The starting design is a 123-residue nanobody (VHH) that lies across strands and a neighbouring loop of its target, using framework residues as well as all three CDRs. The target is an Activator of Hsp90 ATPase homologue 1/2-like C-terminal domain-containing protein from Bacteroidota.

Target sequence: MSTTICPPDITHRSYNFTIERVVALPANQVFKAWTSDFDKWFAAEGTLLGKVEVNAPFFFEVHHNGERYPHYGRFLKLETDKLVEVTWLTGPKGTHGVETVLTIELQPDPKGTHLKLTHAGFQDEESKKQHKVSWPFVLDQLETKLKGNA

Starting nanobody: EVQLVESGGGVVQPGRSLRLSCAASGFTFSDNYMHWVRQAPGKGLEWIGNIHVDGSTLYNPSLKSLVTISRDDSTNTLYLQMNSLRAEDTAIYYCARSDPRRRRRRDGFVNSWGKGTLVTVSS

Co-folded model of the target and the binder:
Amino acid sequence: MSTTICPPDITHRSYNFTIERVVALPANQVFKAWTSDFDKWFAAEGTLLGKVEVNAPFFFEVHHNGERYPHYGRFLKLETDKLVEVTWLTGPKGTHGVETVLTIELQPDPKGTHLKLTHAGFQDEESKKQHKVSWPFVLDQLETKLKGNA
Amino acid sequence: EVQLVESGGGVVQPGRSLRLSCAASGFTFSDNYMHWVRQAPGKGLEWIGNIHVDGSTLYNPSLKSLVTISRDDSTNTLYLQMNSLRAEDTAIYYCARSDPRRRRRRDGFVNSWGKGTLVTVSS
């Protein structure tokens, strides 16, 4: 069991938001989607680097319109099928290299899994707003891609 | 067995340059994205950048002007050139690979990490 080392200090950055939804997938599949399986629904094929272990880094790219968008961080907390917490950094078109914290909480639901996404520690309102607008579309993609692959 | 061995670290004065190497074996180097990652004392791991199989690079925005990643597929060697080094660049530097063929493992993909090489930037 690994202890989180050097958790980011985001107490001075107050830009955060929470999104909740029920996804029609079992919790174990959603947990894998946010740890080992980014490349089944979000990451470009062949770009995923990581190890599903507290303190370990992850990296992947999202490819859009011929451009490569880096997404990276490290795992802060992992509770199988219940919780994934990571630092979440992107390039200049996202978090601008600022270390944000993304927390995915999962609970069983009769229609699948109740997912609570909390994204905190943005540097400014614009970066927060950009992610708040984007995450619902990304979450739609999660459900669509994984149900089609089931 | 996959092996990645970093070298070239050491003590260097601020403002100087340093080139790190990563010798790779046990896999088809030319078929893999290769990465550099670092960990400063008391800090978490920080991704520096990567290099695609076609030689194109992608960098952490905060480091882009300070680093250059290159690869030599004929010698299976990954390089990190660092310029204008600062005390905050003191860290253990790791190379890593990602395998473009995801389907090789049921529980995820196989990653490989080196043991790292220490760079200390001190006057």

Every structure and effect on binding here is a computed prediction, not a measurement. Numbering is sequential along each chain rather than by an antibody scheme.

Binder H35, A96, F109, N111 and W113 gather around target L49, in a loop running from G46 to K51. Binder W47 covers target F59, P70 and Y72, while binder N50 hydrogen-bonds to target E61 and R68. In CDR3, R102 forms salt bridges with target D37 and D39. Each design is made from, and compared with, the best one so far, the incumbent.

With N50→R in CDR2 and R102→H in CDR3, the predicted interaction suffers. The variant cannot be placed reliably, so its contacts are unknown. Arginine may fit poorly beside target R68, where asparagine made a hydrogen bond, and a mostly neutral histidine is unlikely to keep the salt bridges to target D37 and D39.

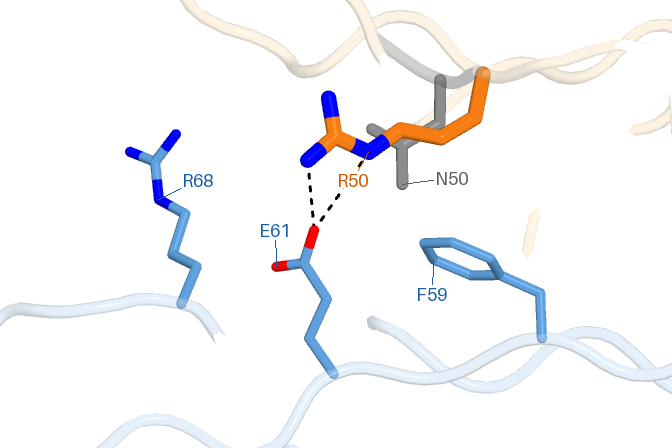
N50→R near target F59, E61 and R68, with the old side chain gray, the new one orange and target residues blue. The close-ups each come from a single predicted structure, whose polar contacts are dashed; the discussion ignores those that don't recur across predictions.

Relative to the incumbent, H35→M in CDR1 and S56→D in CDR2 make a poorer predicted binder. Methionine still touches target L49 and F59, and aspartate turns a hydrogen bond with target R68 into a salt bridge. Binder Y33 even gains a hydrogen bond to target E61. However, binder A96 and W113 lose target L49, and binder P61 loses target G91, which may outweigh the polar gains.

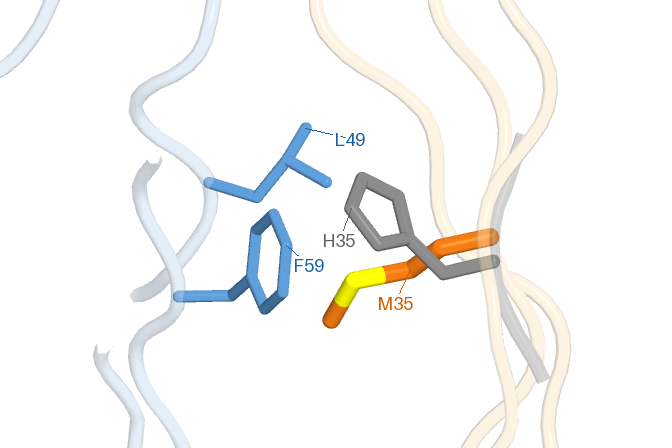
H35→M beside target L49 and F59.

The binder carrying S98→R and G108→Y, both in CDR3, shows a loss of predicted affinity. The serine only grazes target G46 through L49, as the glycine does target S36. Large replacements may not fit, though there is no dependable pose to confirm it.

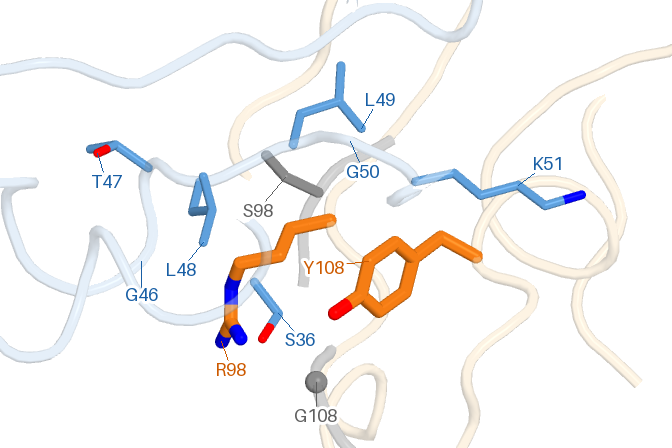
S98→R and G108→Y with target S36 and G46 through K51.

With H52→Y in CDR2 plus P100→H and F109→M in CDR3, the modelled interaction is essentially unaffected, and the incumbent stays. Binder position 52 remains at the fringe of target R68, and position 100 at that of target E45 and G46. Methionine keeps the phenylalanine's contacts with target L48 and G50 but trades L49 for S36, suggesting that the ring is dispensable.

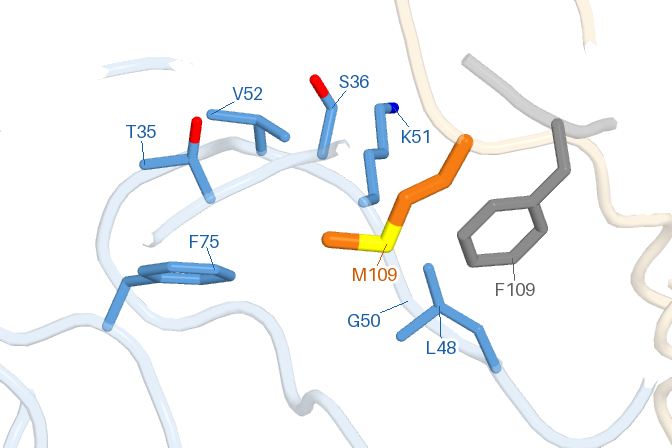
F109→M among target S36, L48, G50 and their neighbours.

Y33→I in CDR1 and N111→D in CDR3 give a roughly equivalent binder in the prediction and are not kept. Isoleucine holds target T47 but drops G46. Aspartate gives up the asparagine's packing against target L49 and its hydrogen bond to the G50 backbone, and binder N50 loses its bond to target R68. The contacts don't explain why these losses cost so little.

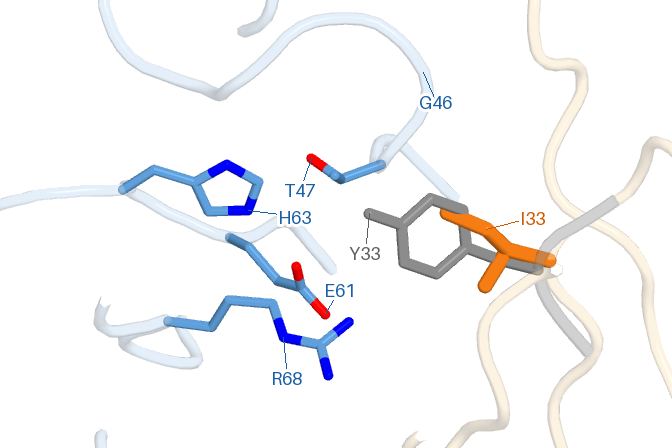
Y33→I with target G46, T47, E61, H63 and R68.

The design with S98→W and N111→Y in CDR3 loses computed affinity. Tryptophan rests against target G46 and L48, which serine only skimmed, and tyrosine spans target L49, G50 and K51. Yet the hydrogen bond to the target's G50 backbone disappears, as does binder W113's contact with target L49. Adding aromatic surface along this loop apparently does not ensure a better fit.

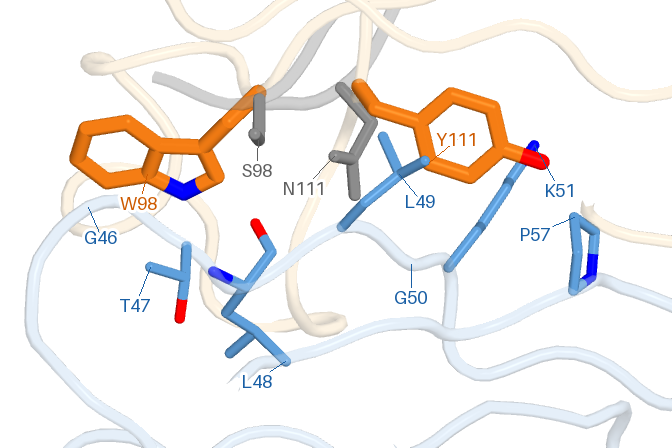
N111→Y and S98→W along target G46 through K51, with P57.

Under T57→Y in CDR2 and F109→H in CDR3, the predicted interaction is about the same, so neither is carried forward. Binder position 57 hardly reaches target R68 either way. Histidine leaves target L48, L49 and G50 and just brushes K51, while binder R104 approaches the like-charged target K40. Again, the phenylalanine's packing seems to matter little.

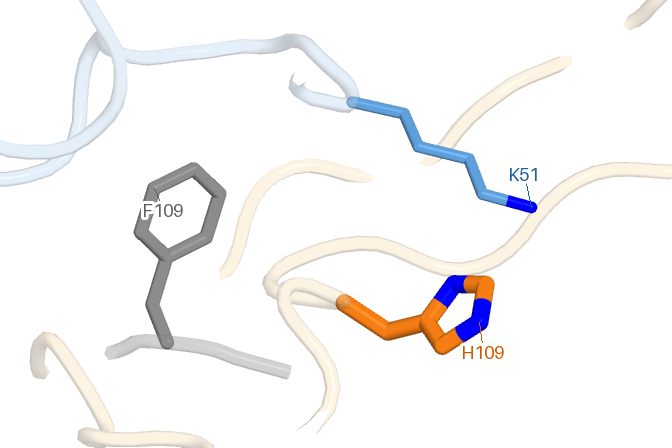
F109→H near target K51, with the old binder laid onto the new pose.

H52→Y in CDR2 with S98→M in CDR3 makes a far poorer predicted binder. The original residues make only glancing contact, with target R68 and G46 through L49 respectively, and no trustworthy pose emerges for the variant. Since H52→Y was tolerated earlier, suspicion falls on the long methionine, although the accompanying substitutions differ.

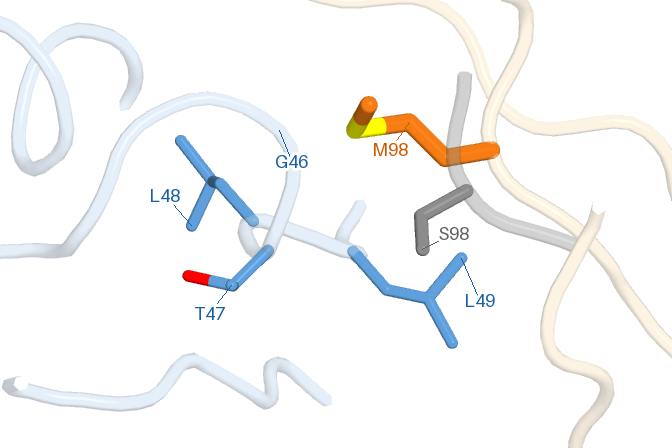
S98→M beside target G46, T47, L48 and L49.

The nanobody carrying Y33→R in CDR1 and S98→T in CDR3 shows a drop in expected affinity. Arginine replaces the tyrosine's packing against target G46 and T47 with a hydrogen bond to the G46 backbone, and threonine settles against target T47. Binder N60 picks up target Y72, while binder N50 loses its bond to target R68. That bond was lost before without penalty, so the cause is unclear.

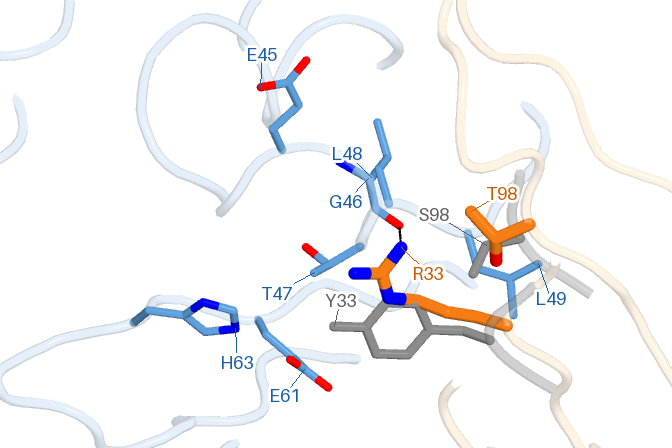
Y33→R and S98→T with target E45 through L49, E61 and H63.

With N50→R and S56→R in CDR2 and F109→A in CDR3, the modelled interaction suffers badly. No reliable pose results. Both hydrogen-bond partners of target R68 become positively charged, so repulsion is plausible. Alanine also removes most of the side chain that lay against target L48, L49 and G50.

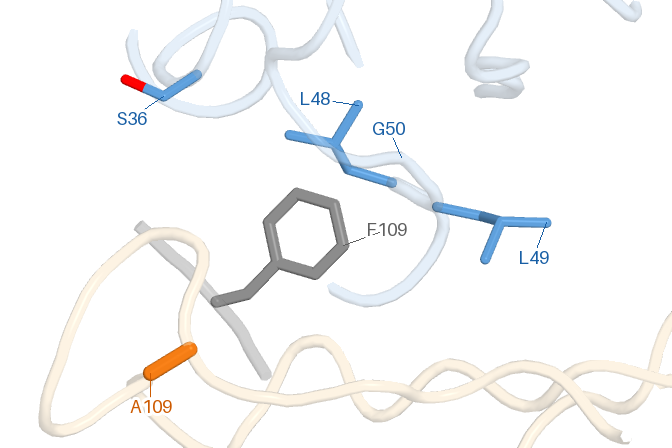
F109→A with target S36, L48, L49 and G50, the variant laid onto the earlier design's pose.

Relative to the incumbent, A96→M and F109→I in CDR3 make a better predicted binder, and both are carried forward. Alanine touched only target L49, whereas methionine also reaches P57, plausibly filling hydrophobic space between them. Isoleucine withdraws from the target loop, merely grazing G50, and binder W113 loses target L49. Meanwhile binder S98 gains packing with target T47 and a hydrogen bond to its backbone, and binder D99 bonds backbone to backbone with target L48. The pair seems to let CDR3 sit more snugly along the loop, though neither substitution is tested alone.

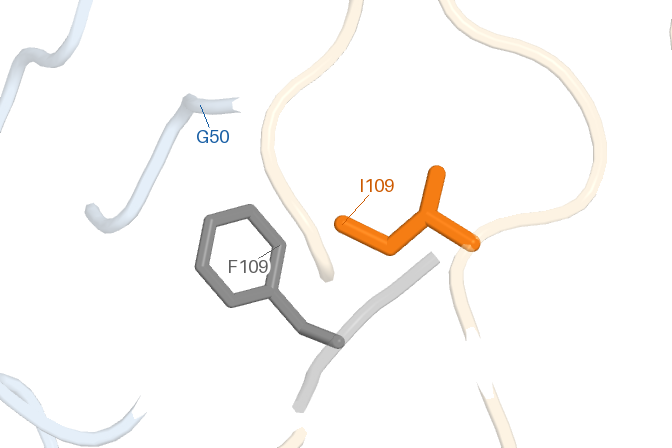
F109→I near target G50, with the old binder laid onto the new pose.

Against this new incumbent, T57→W in CDR2 with S112→Y in CDR3 brings a loss of predicted affinity. Position 57, previously at the edge of target R68, gains a backbone hydrogen bond with it, and position 112 still has no lasting contact. The cost may lie elsewhere, as binder S98 loses its hold on target T47 and binder R102 stops touching target K40.

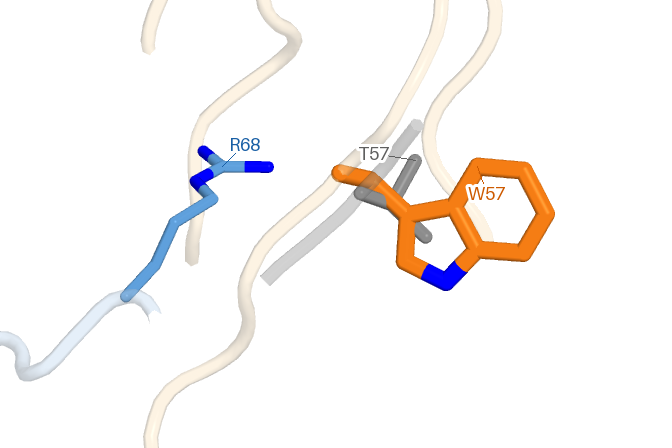
T57→W beside target R68.

With M96→Y and R104→W in CDR3, the computed interaction suffers greatly. The variant has no credible placement. A rigid ring may not fit where flexible methionine meets target L49 and P57. Binder R104 had no steady partner, but tryptophan there could also alter the shape of CDR3.

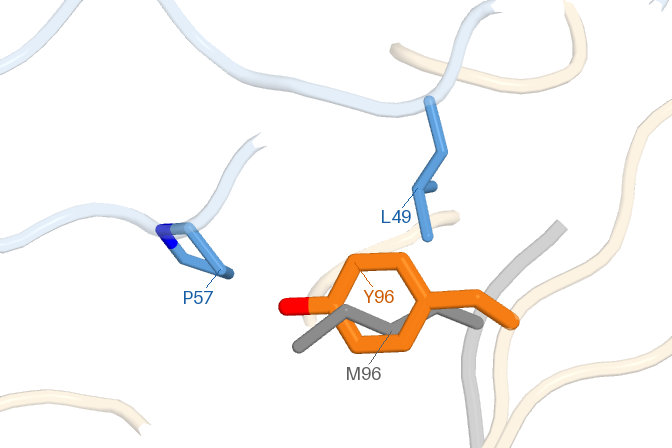
M96→Y beside target L49 and P57.

R101→E and D107→E in CDR3 make a better binder in the prediction, and this becomes the incumbent. Neither position steadily touches the target before or after, and binder W113 loses target P57, so contacts don't explain the gain. Reducing the positive charge of this arginine-rich loop might favor a useful conformation.

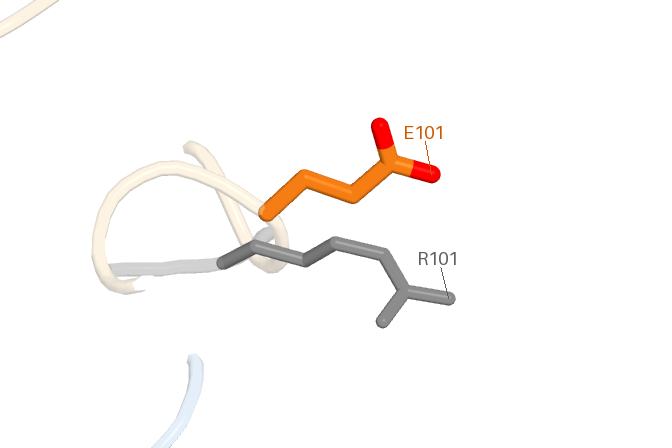
R101→E, with no target residue close enough to draw.

The binder carrying H52→I and V53→L in CDR2 and S98→V in CDR3 shows a gain in predicted affinity, and all three are kept. Isoleucine lies against target R68 as histidine does in the incumbent, and position 53 stays out of contact. Valine exchanges serine's contacts with target T47 for packing against L48 and L49, a reasonable match for a compact hydrophobic side chain. Binder N60 and P100 gain target Y72 and G46 respectively, and binder R103 bonds to the backbone of target S36. Together these may offset binder S56 losing its hydrogen bonds to target R68 and binder Y33 losing target G46.

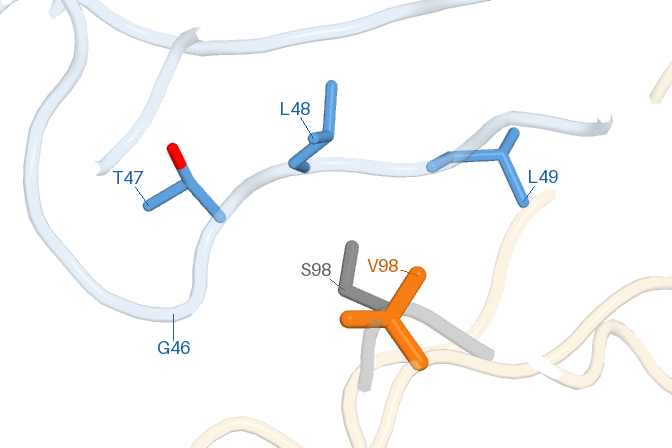
S98→V beside target G46, T47, L48 and L49.

That design is the best overall, with a confidently modelled interface and far better predicted binding than the start. It carries H52→I, V53→L, A96→M, S98→V, R101→E, D107→E and F109→I.

Final nanobody: EVQLVESGGGVVQPGRSLRLSCAASGFTFSDNYMHWVRQAPGKGLEWIGNIILDGSTLYNPSLKSLVTISRDDSTNTLYLQMNSLRAEDTAIYYCMRVDPERRRRREGIVNSWGKGTLVTVSS

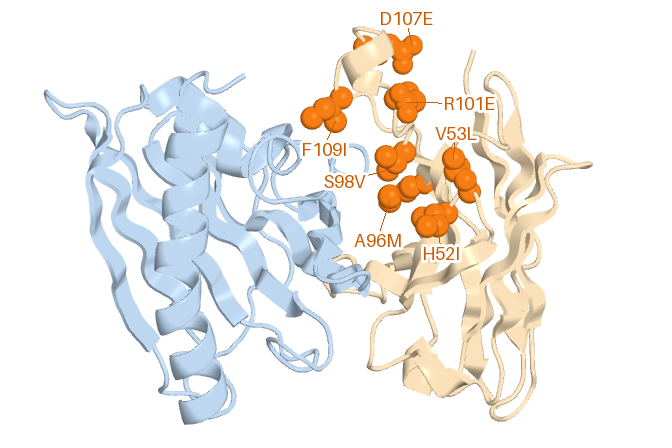
The whole final complex, with the target pale blue, the binder pale orange and side chains that differ from the start as orange spheres.

For this target, the predictions favor moderately sized hydrophobic side chains around its L48, L49 and P57, supplied by binder M96 and V98 alongside H35 and framework L45 and W113. On the strands, they favor keeping aromatic binder W47 over target F59, P70 and Y72, small polar N50 bonded to target E61 and R68, and aliphatic I52 and L58 against target R68. Binder R102 and R103 supply positive charge for target D37 and D39, whereas binder position 101 accepts an acid and position 109 tolerates several side chains.

The predictions disfavor designs with long or bulky residues at binder position 98, tyrosine at 96, or arginine facing target R68. Every substitution was tried in company, so treat these single-position preferences as inferences.